# A nanobody against the sulfur carrier subunit of molybdopterin synthase

The nanobody covers a mixed surface on the molybdopterin synthase sulfur carrier subunit of an Acidiferrobacteraceae bacterium. Largely nonpolar strands lie between an acidic loop and a charged helix, with the C-terminal tail alongside. All structures and changes in binding described here are predictions; none has been measured.

Target: MDLKIKLVGRLKEYWNDGSSVEVTEGATVLDVLKQLNIPDEEAGMVAINDESVPRKERGIVKVVPGDSMTILPMVHGG

Starting nanobody: QVQLQESGGGLVQAGGSLRLSCAASGSISDSDAMGWYRQAPGKQREFVAISLEGKTMYAGSVKGRFTISRDNAKNTVYLQMNSLEPEDTAVYYCNVIQGYGAYWGQGTQVTVSA

This is the structural model for those sequences.
């Protein structure tokens, strides 16, 4: 299944190809992060269809065809 | 190099409202993410809201109470905070993500008393 992906900031270093990625049917948010080789701790905020997904729910919330995912980097230092 | 300056923080009673502003130096476009994070004492900085490419996204704890808006002509982003709770007490930081870089303001204190 195809998932629309927007990686923001330094996360573009993990994947910067177009707007879609093919994922396994039934994949969770955490599964998608693993497929993109993005460590869970490097994803500061994940949204599905512009709705944030709590970190504790990343292993439970599943993506479906037509979903859009936006990922913001974890804040380091400052 | 983007420089950011927050304003509008203060002390407010629970149930009250505040509006934060953040002015950016330099050129900011719709493709640049502008948003807000906050940090309470002893806690990690956490996401609050972002404006990116005409879309807005919020942390679940603030959705329905906070509204982000931006004025690209003024290089300014705003955070309207309504129905404030003591748990919203934090230093609020303006953030711009442009390309691979992230830029931060120095923060503005918001204190919500019971």

Residues are numbered sequentially along each chain, without an antibody numbering scheme. Every change is made in the nanobody, and each mutant is compared with the template, the best design so far.

## 1. A59L

A59L is predicted to be neutral. This CDR2 position only grazes target S52, whether it holds alanine or leucine. The extra nonpolar bulk finds no new partner, and the starting design remains the template.

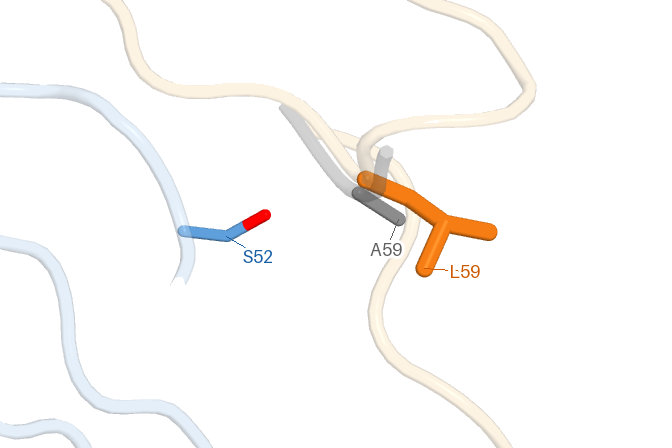
A59L beside target S52, with the old side chain in gray, the new one in orange and target residues in blue. Here and below, any dashes link polar atoms that lie close in one sampled model; the description keeps to bonds found in a majority of the models.

## 2. I50R and G99L

With I50R and G99L, predicted binding is much weaker. In the template, I50 of CDR2 rests on target L72, while G99 of CDR3 skims target G9 and K12. The mutant cannot be placed reliably and is discarded. A charge forced against leucine is a plausible cause, although the two changes are not separated.

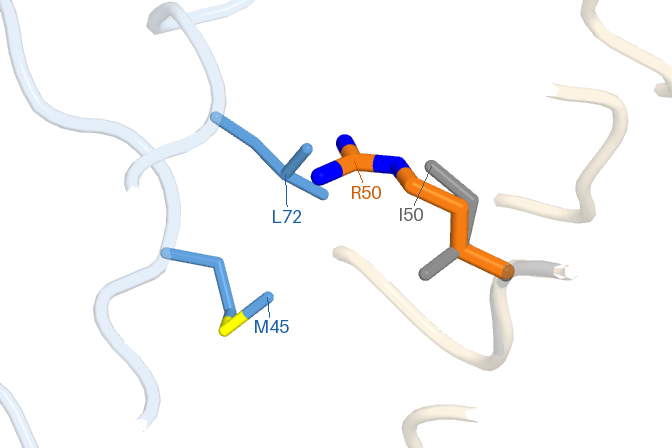
I50R near target M45 and L72, with the mutant laid onto the template's pose.

## 3. I50V, L52D and Y58Q

The CDR2 changes I50V, L52D and Y58Q are computed to be strongly unfavorable. D52 forms salt bridges with target K6 and K12, where leucine simply lay against K6. However, the pose shifts: V50 loses target L72, and Q58 lacks the backbone hydrogen bond to target S52. The new ion pairs apparently cannot repay the disrupted fit, and the template stands.

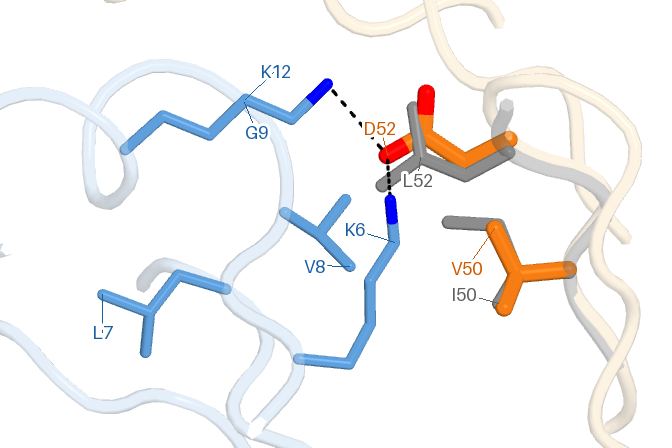
L52D and I50V with target K6, V8 and K12, the old binder laid onto the new pose.

## 4. I50L, L52F and M57F

Together, I50L, L52F and M57F are predicted to be harmless. L50 retains target L72, and F52 reaches V8 as well as K6. At CDR2 position 57, phenylalanine keeps methionine's contacts with target A47, D50 and T70 but trades M45 for N49. Binder Y58 gains backbone hydrogen bonds, while framework Y37 and F47 lose target V75 and L72, respectively. Gains and losses seem to cancel, and the template is kept.

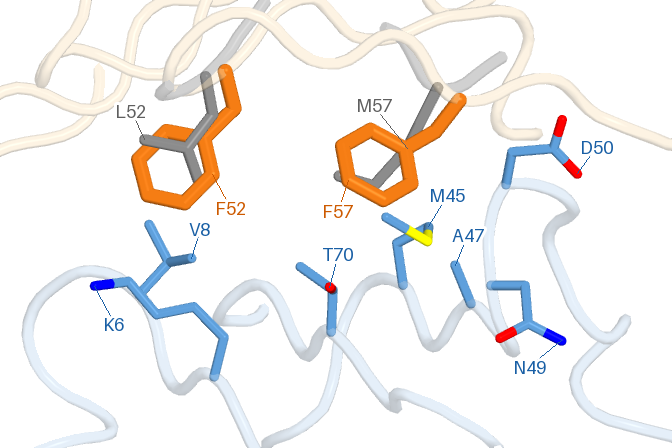
M57F and L52F among target K6, V8, M45, A47, N49, D50 and T70.

## 5. Y58F

Y58F leaves predicted binding about the same. The hydrogen bond to target S52 runs through the backbone and survives removal of the hydroxyl, although neighboring M57 loses target M45. The hydroxyl appears dispensable, but the change is not adopted.

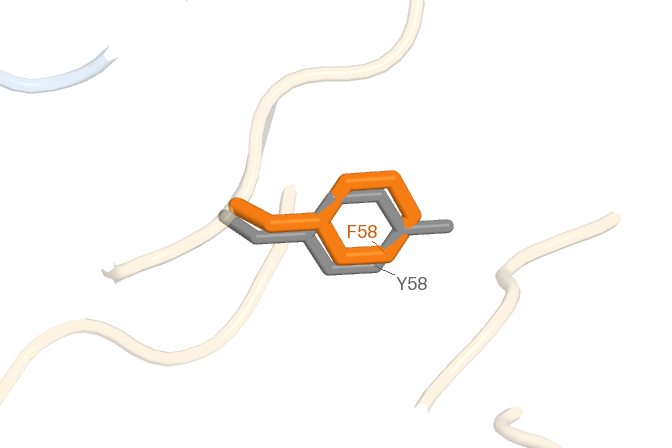
Y58F, with no target residue close enough to be drawn.

## 6. K55H

K55H is predicted to be beneficial. The CDR2 lysine lies against target D50; histidine preserves that contact and adds a hydrogen bond. Its shorter, less flexible side chain probably presents a donor to the carboxylate more consistently. This mutant becomes the template.

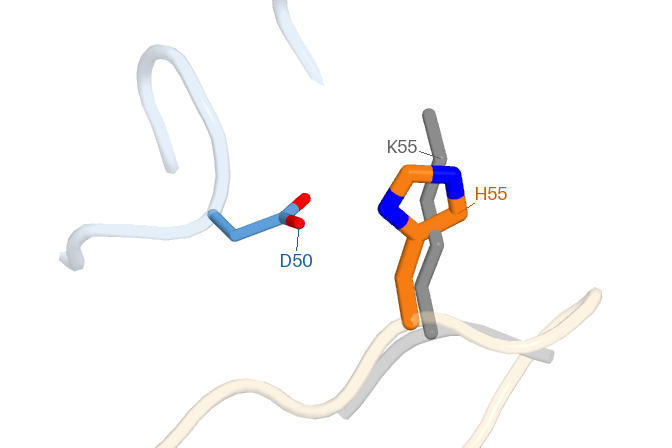
K55H next to target D50.

## 7. Y58V and G99E

Predicted binding is weaker with Y58V and G99E. V58 keeps the backbone bond to target S52, and E99 settles against target K12 without forming a salt bridge. Meanwhile binder Y100 loses target K12 and E13, and binder M57 loses M45. Glutamate may displace its CDR3 neighbor from the helix, though the lost ring at 58 could also matter. Neither change is retained.

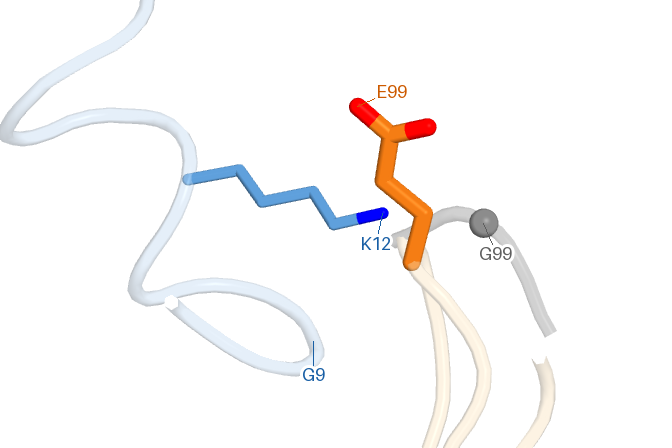
G99E near target G9 and K12.

## 8. A59V

The effect of A59V is computed to be neutral. Like alanine and leucine, valine makes only glancing contact with target S52, suggesting that this position contributes little. The template keeps alanine.

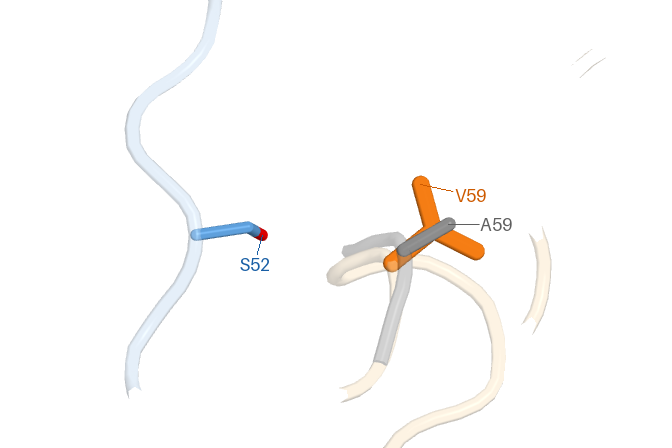
A59V beside target S52.

## 9. E53Y, A59N and I97L

The combination E53Y, A59N and I97L is predicted to be very harmful. Tyrosine removes the salt bridge from CDR2 position 53 to target K6 and finds no lasting contact in its place. N59 still brushes target S52, and L97 in CDR3 keeps isoleucine's partners, target V8 and P73. The lost charge pair is the likeliest cause, though it is not tested alone. The mutant is set aside.

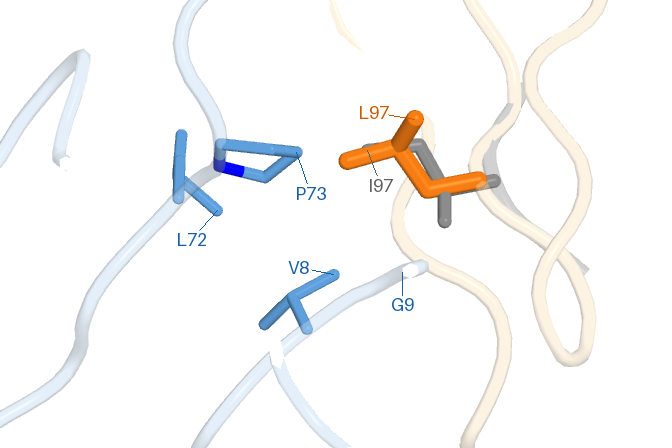
I97L among target V8, G9, L72 and P73.

## 10. Y100R and A102V

With the CDR3 changes Y100R and A102V, predicted binding is stronger. Tyrosine lies against target K12 and E13; arginine gives up K12 but forms a salt bridge with E13. Valine reaches target V75, where alanine has no stable contact. One change matches a charge and the other adds nonpolar packing, so either or both may help. The pair enters the template.

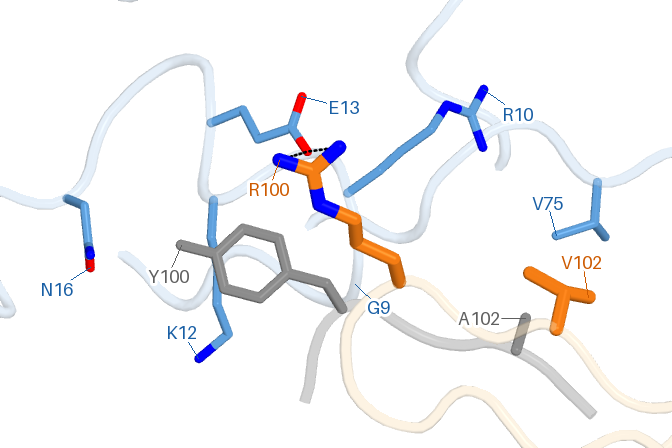
Y100R and A102V with target residues including K12, E13 and V75.

## 11. D30N, I50V and T56L

D30N, I50V and T56L are together computed to be favorable. Position 30 in CDR1 has no lasting target contact before or after, V50 holds target L72 as isoleucine does, and CDR2 position 56 still only skims target D50. The contacts do not explain the gain, but they show that valine can reach L72, unlike in mutant 3. All three changes are carried forward.

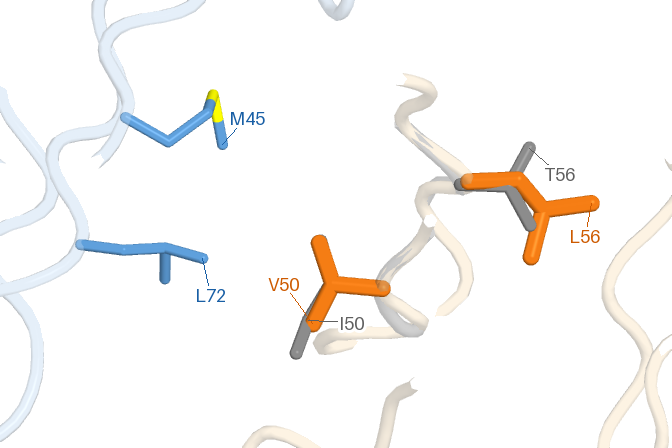
I50V and T56L, with target M45 and L72.

## 12. L56I and I97R

The pair L56I and I97R is predicted to be severely deleterious. No dependable pose emerges, and the template is unchanged. L56 is peripheral, whereas I97 sits on nonpolar target V8 and P73. Arginine is the stronger suspect, since its charge would be poorly accommodated there.

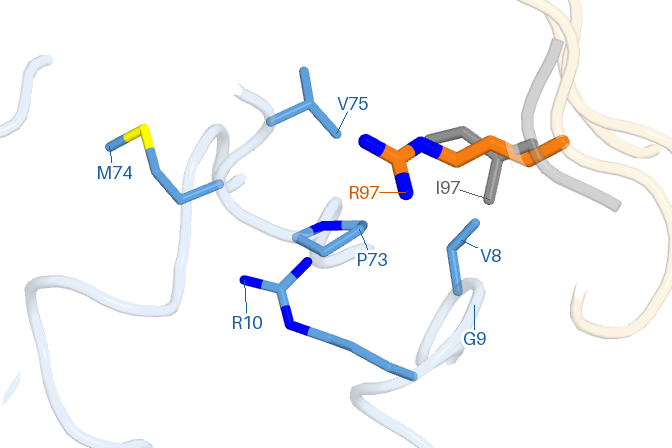
I97R near target V8, R10, P73 and V75, with the mutant laid onto the template's pose.

## 13. H55K and M57F

H55K with M57F is predicted to be harmful. Lysine loses histidine's hydrogen bond and packing with target D50, while F57 again exchanges target M45 for N49. The backbone bond of binder Y58 moves from target S52 to D50. Losing histidine could account for the result, in keeping with mutant 6, but the phenylalanine may contribute. The template stays.

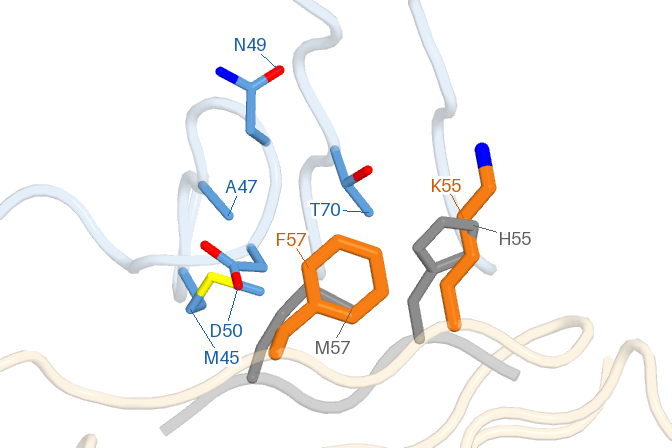
M57F and H55K with target M45, A47, N49, D50 and T70.

## 14. V102F

V102F is computed to be unfavorable. Phenylalanine keeps valine's contact with target V75 and adds P73, so the contacts alone do not explain the decline. The ring may be too bulky to sit comfortably against the tail. Valine is retained.

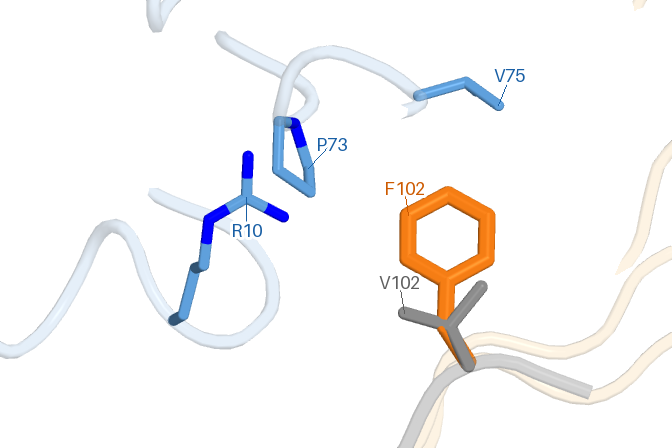
V102F near target R10, P73 and V75.

## 15. H55K, M57Y and V102N

Predicted binding is far weaker with H55K, M57Y and V102N. K55 now forms a salt bridge with target D50, and Y57 hydrogen-bonds to the same residue but loses T70. N102 exchanges packing on target V75 for a hydrogen bond to the M74 backbone. In the framework, Y37 gains contacts while F47 loses target L72. The new polar bonds may not repay the shed water and lost packing. None of the changes is kept.

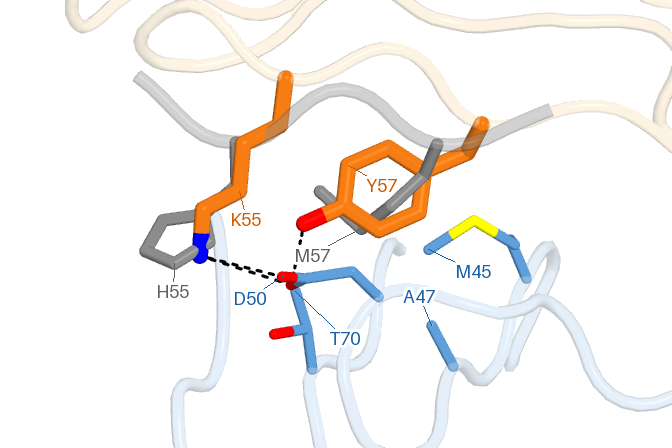
M57Y and H55K with target M45, A47, D50 and T70.

## 16. I97R and R100N

I97R combined with R100N is predicted to be highly deleterious. The mutant has no reliable pose and is dropped. It replaces the nonpolar partner of target V8 and P73 and removes the charge that pairs with target E13. Its resemblance to mutant 12 points toward R97, although that change never appears alone.

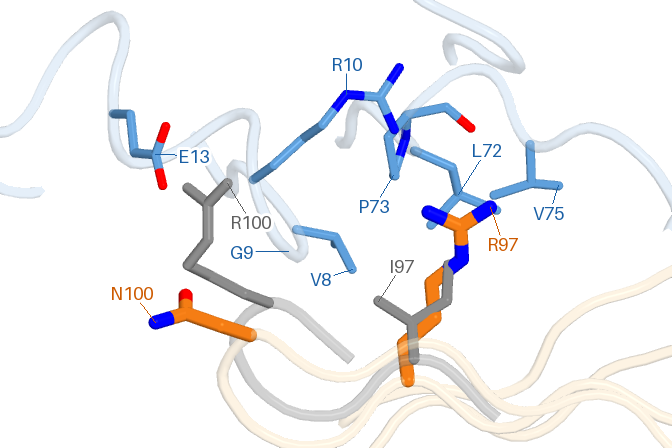
I97R and R100N near target V8, E13 and P73, with the mutant laid onto the template's pose.

## 17. A59G, G99L and R100K

A59G, G99L and R100K are predicted to be neutral overall. G59 still grazes target S52, and L99 lightly touches target K12 in addition to G9 and R10. K100 loses the salt bridge to target E13 without an evident net cost, so that bridge may be dispensable or its loss offset. The tolerance of L99 here also strengthens the case against R50 in mutant 2. The template is unchanged.

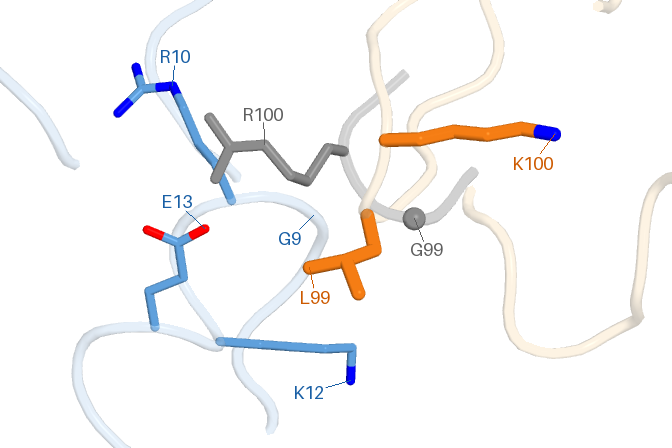
G99L and R100K near target G9, R10, K12 and E13.

## What the target wants from a binder

The best design is mutant 11, which carries D30N, I50V, K55H, T56L, Y100R and A102V. Its interface is modelled with confidence, and its predicted binding is much stronger than that of the starting nanobody.

Final nanobody: QVQLQESGGGLVQAGGSLRLSCAASGSISNSDAMGWYRQAPGKQREFVAVSLEGHLMYAGSVKGRFTISRDNAKNTVYLQMNSLEPEDTAVYYCNVIQGRGVYWGQGTQVTVSA

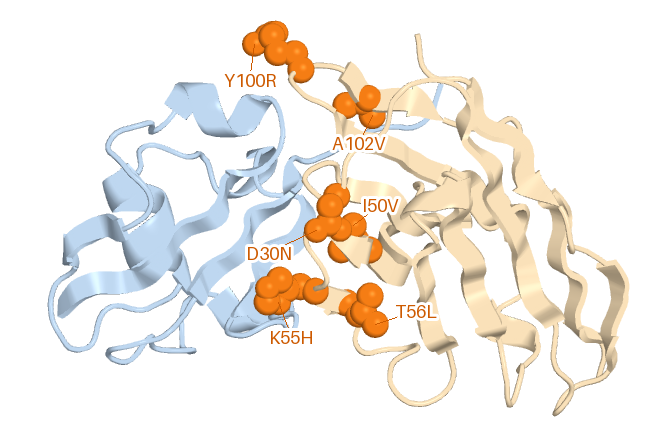
The final complex, with the target in pale blue, the binder in pale orange and side chains that differ from the start as orange spheres.

The predictions favor a nonpolar center with side chains of moderate size. Binder F47 and an aliphatic residue at 50 cover target L72, M57 spans target M45, A47, D50 and T70, and I97 rests on target V8 and P73. Along the tail, binder Y37, V102 and W104 meet target V75, and binder R45 meets G77.

Around this center, they favor matched polar partners: binder E53 for target K6, H55 for target D50 and K63 for target E51, with the backbone bond from binder Y58 to target S52. Binder R100 complements target E13, though its salt bridge does not appear essential. Position 59 tolerates glycine, alanine, valine and leucine.

The predictions disfavor an aromatic ring at 102 and, on the evidence of combined changes, arginine at 50 or 97 and loss of the acid at 53. Added contacts do not ensure stronger predicted binding, particularly when polar bonds come at the expense of nonpolar packing.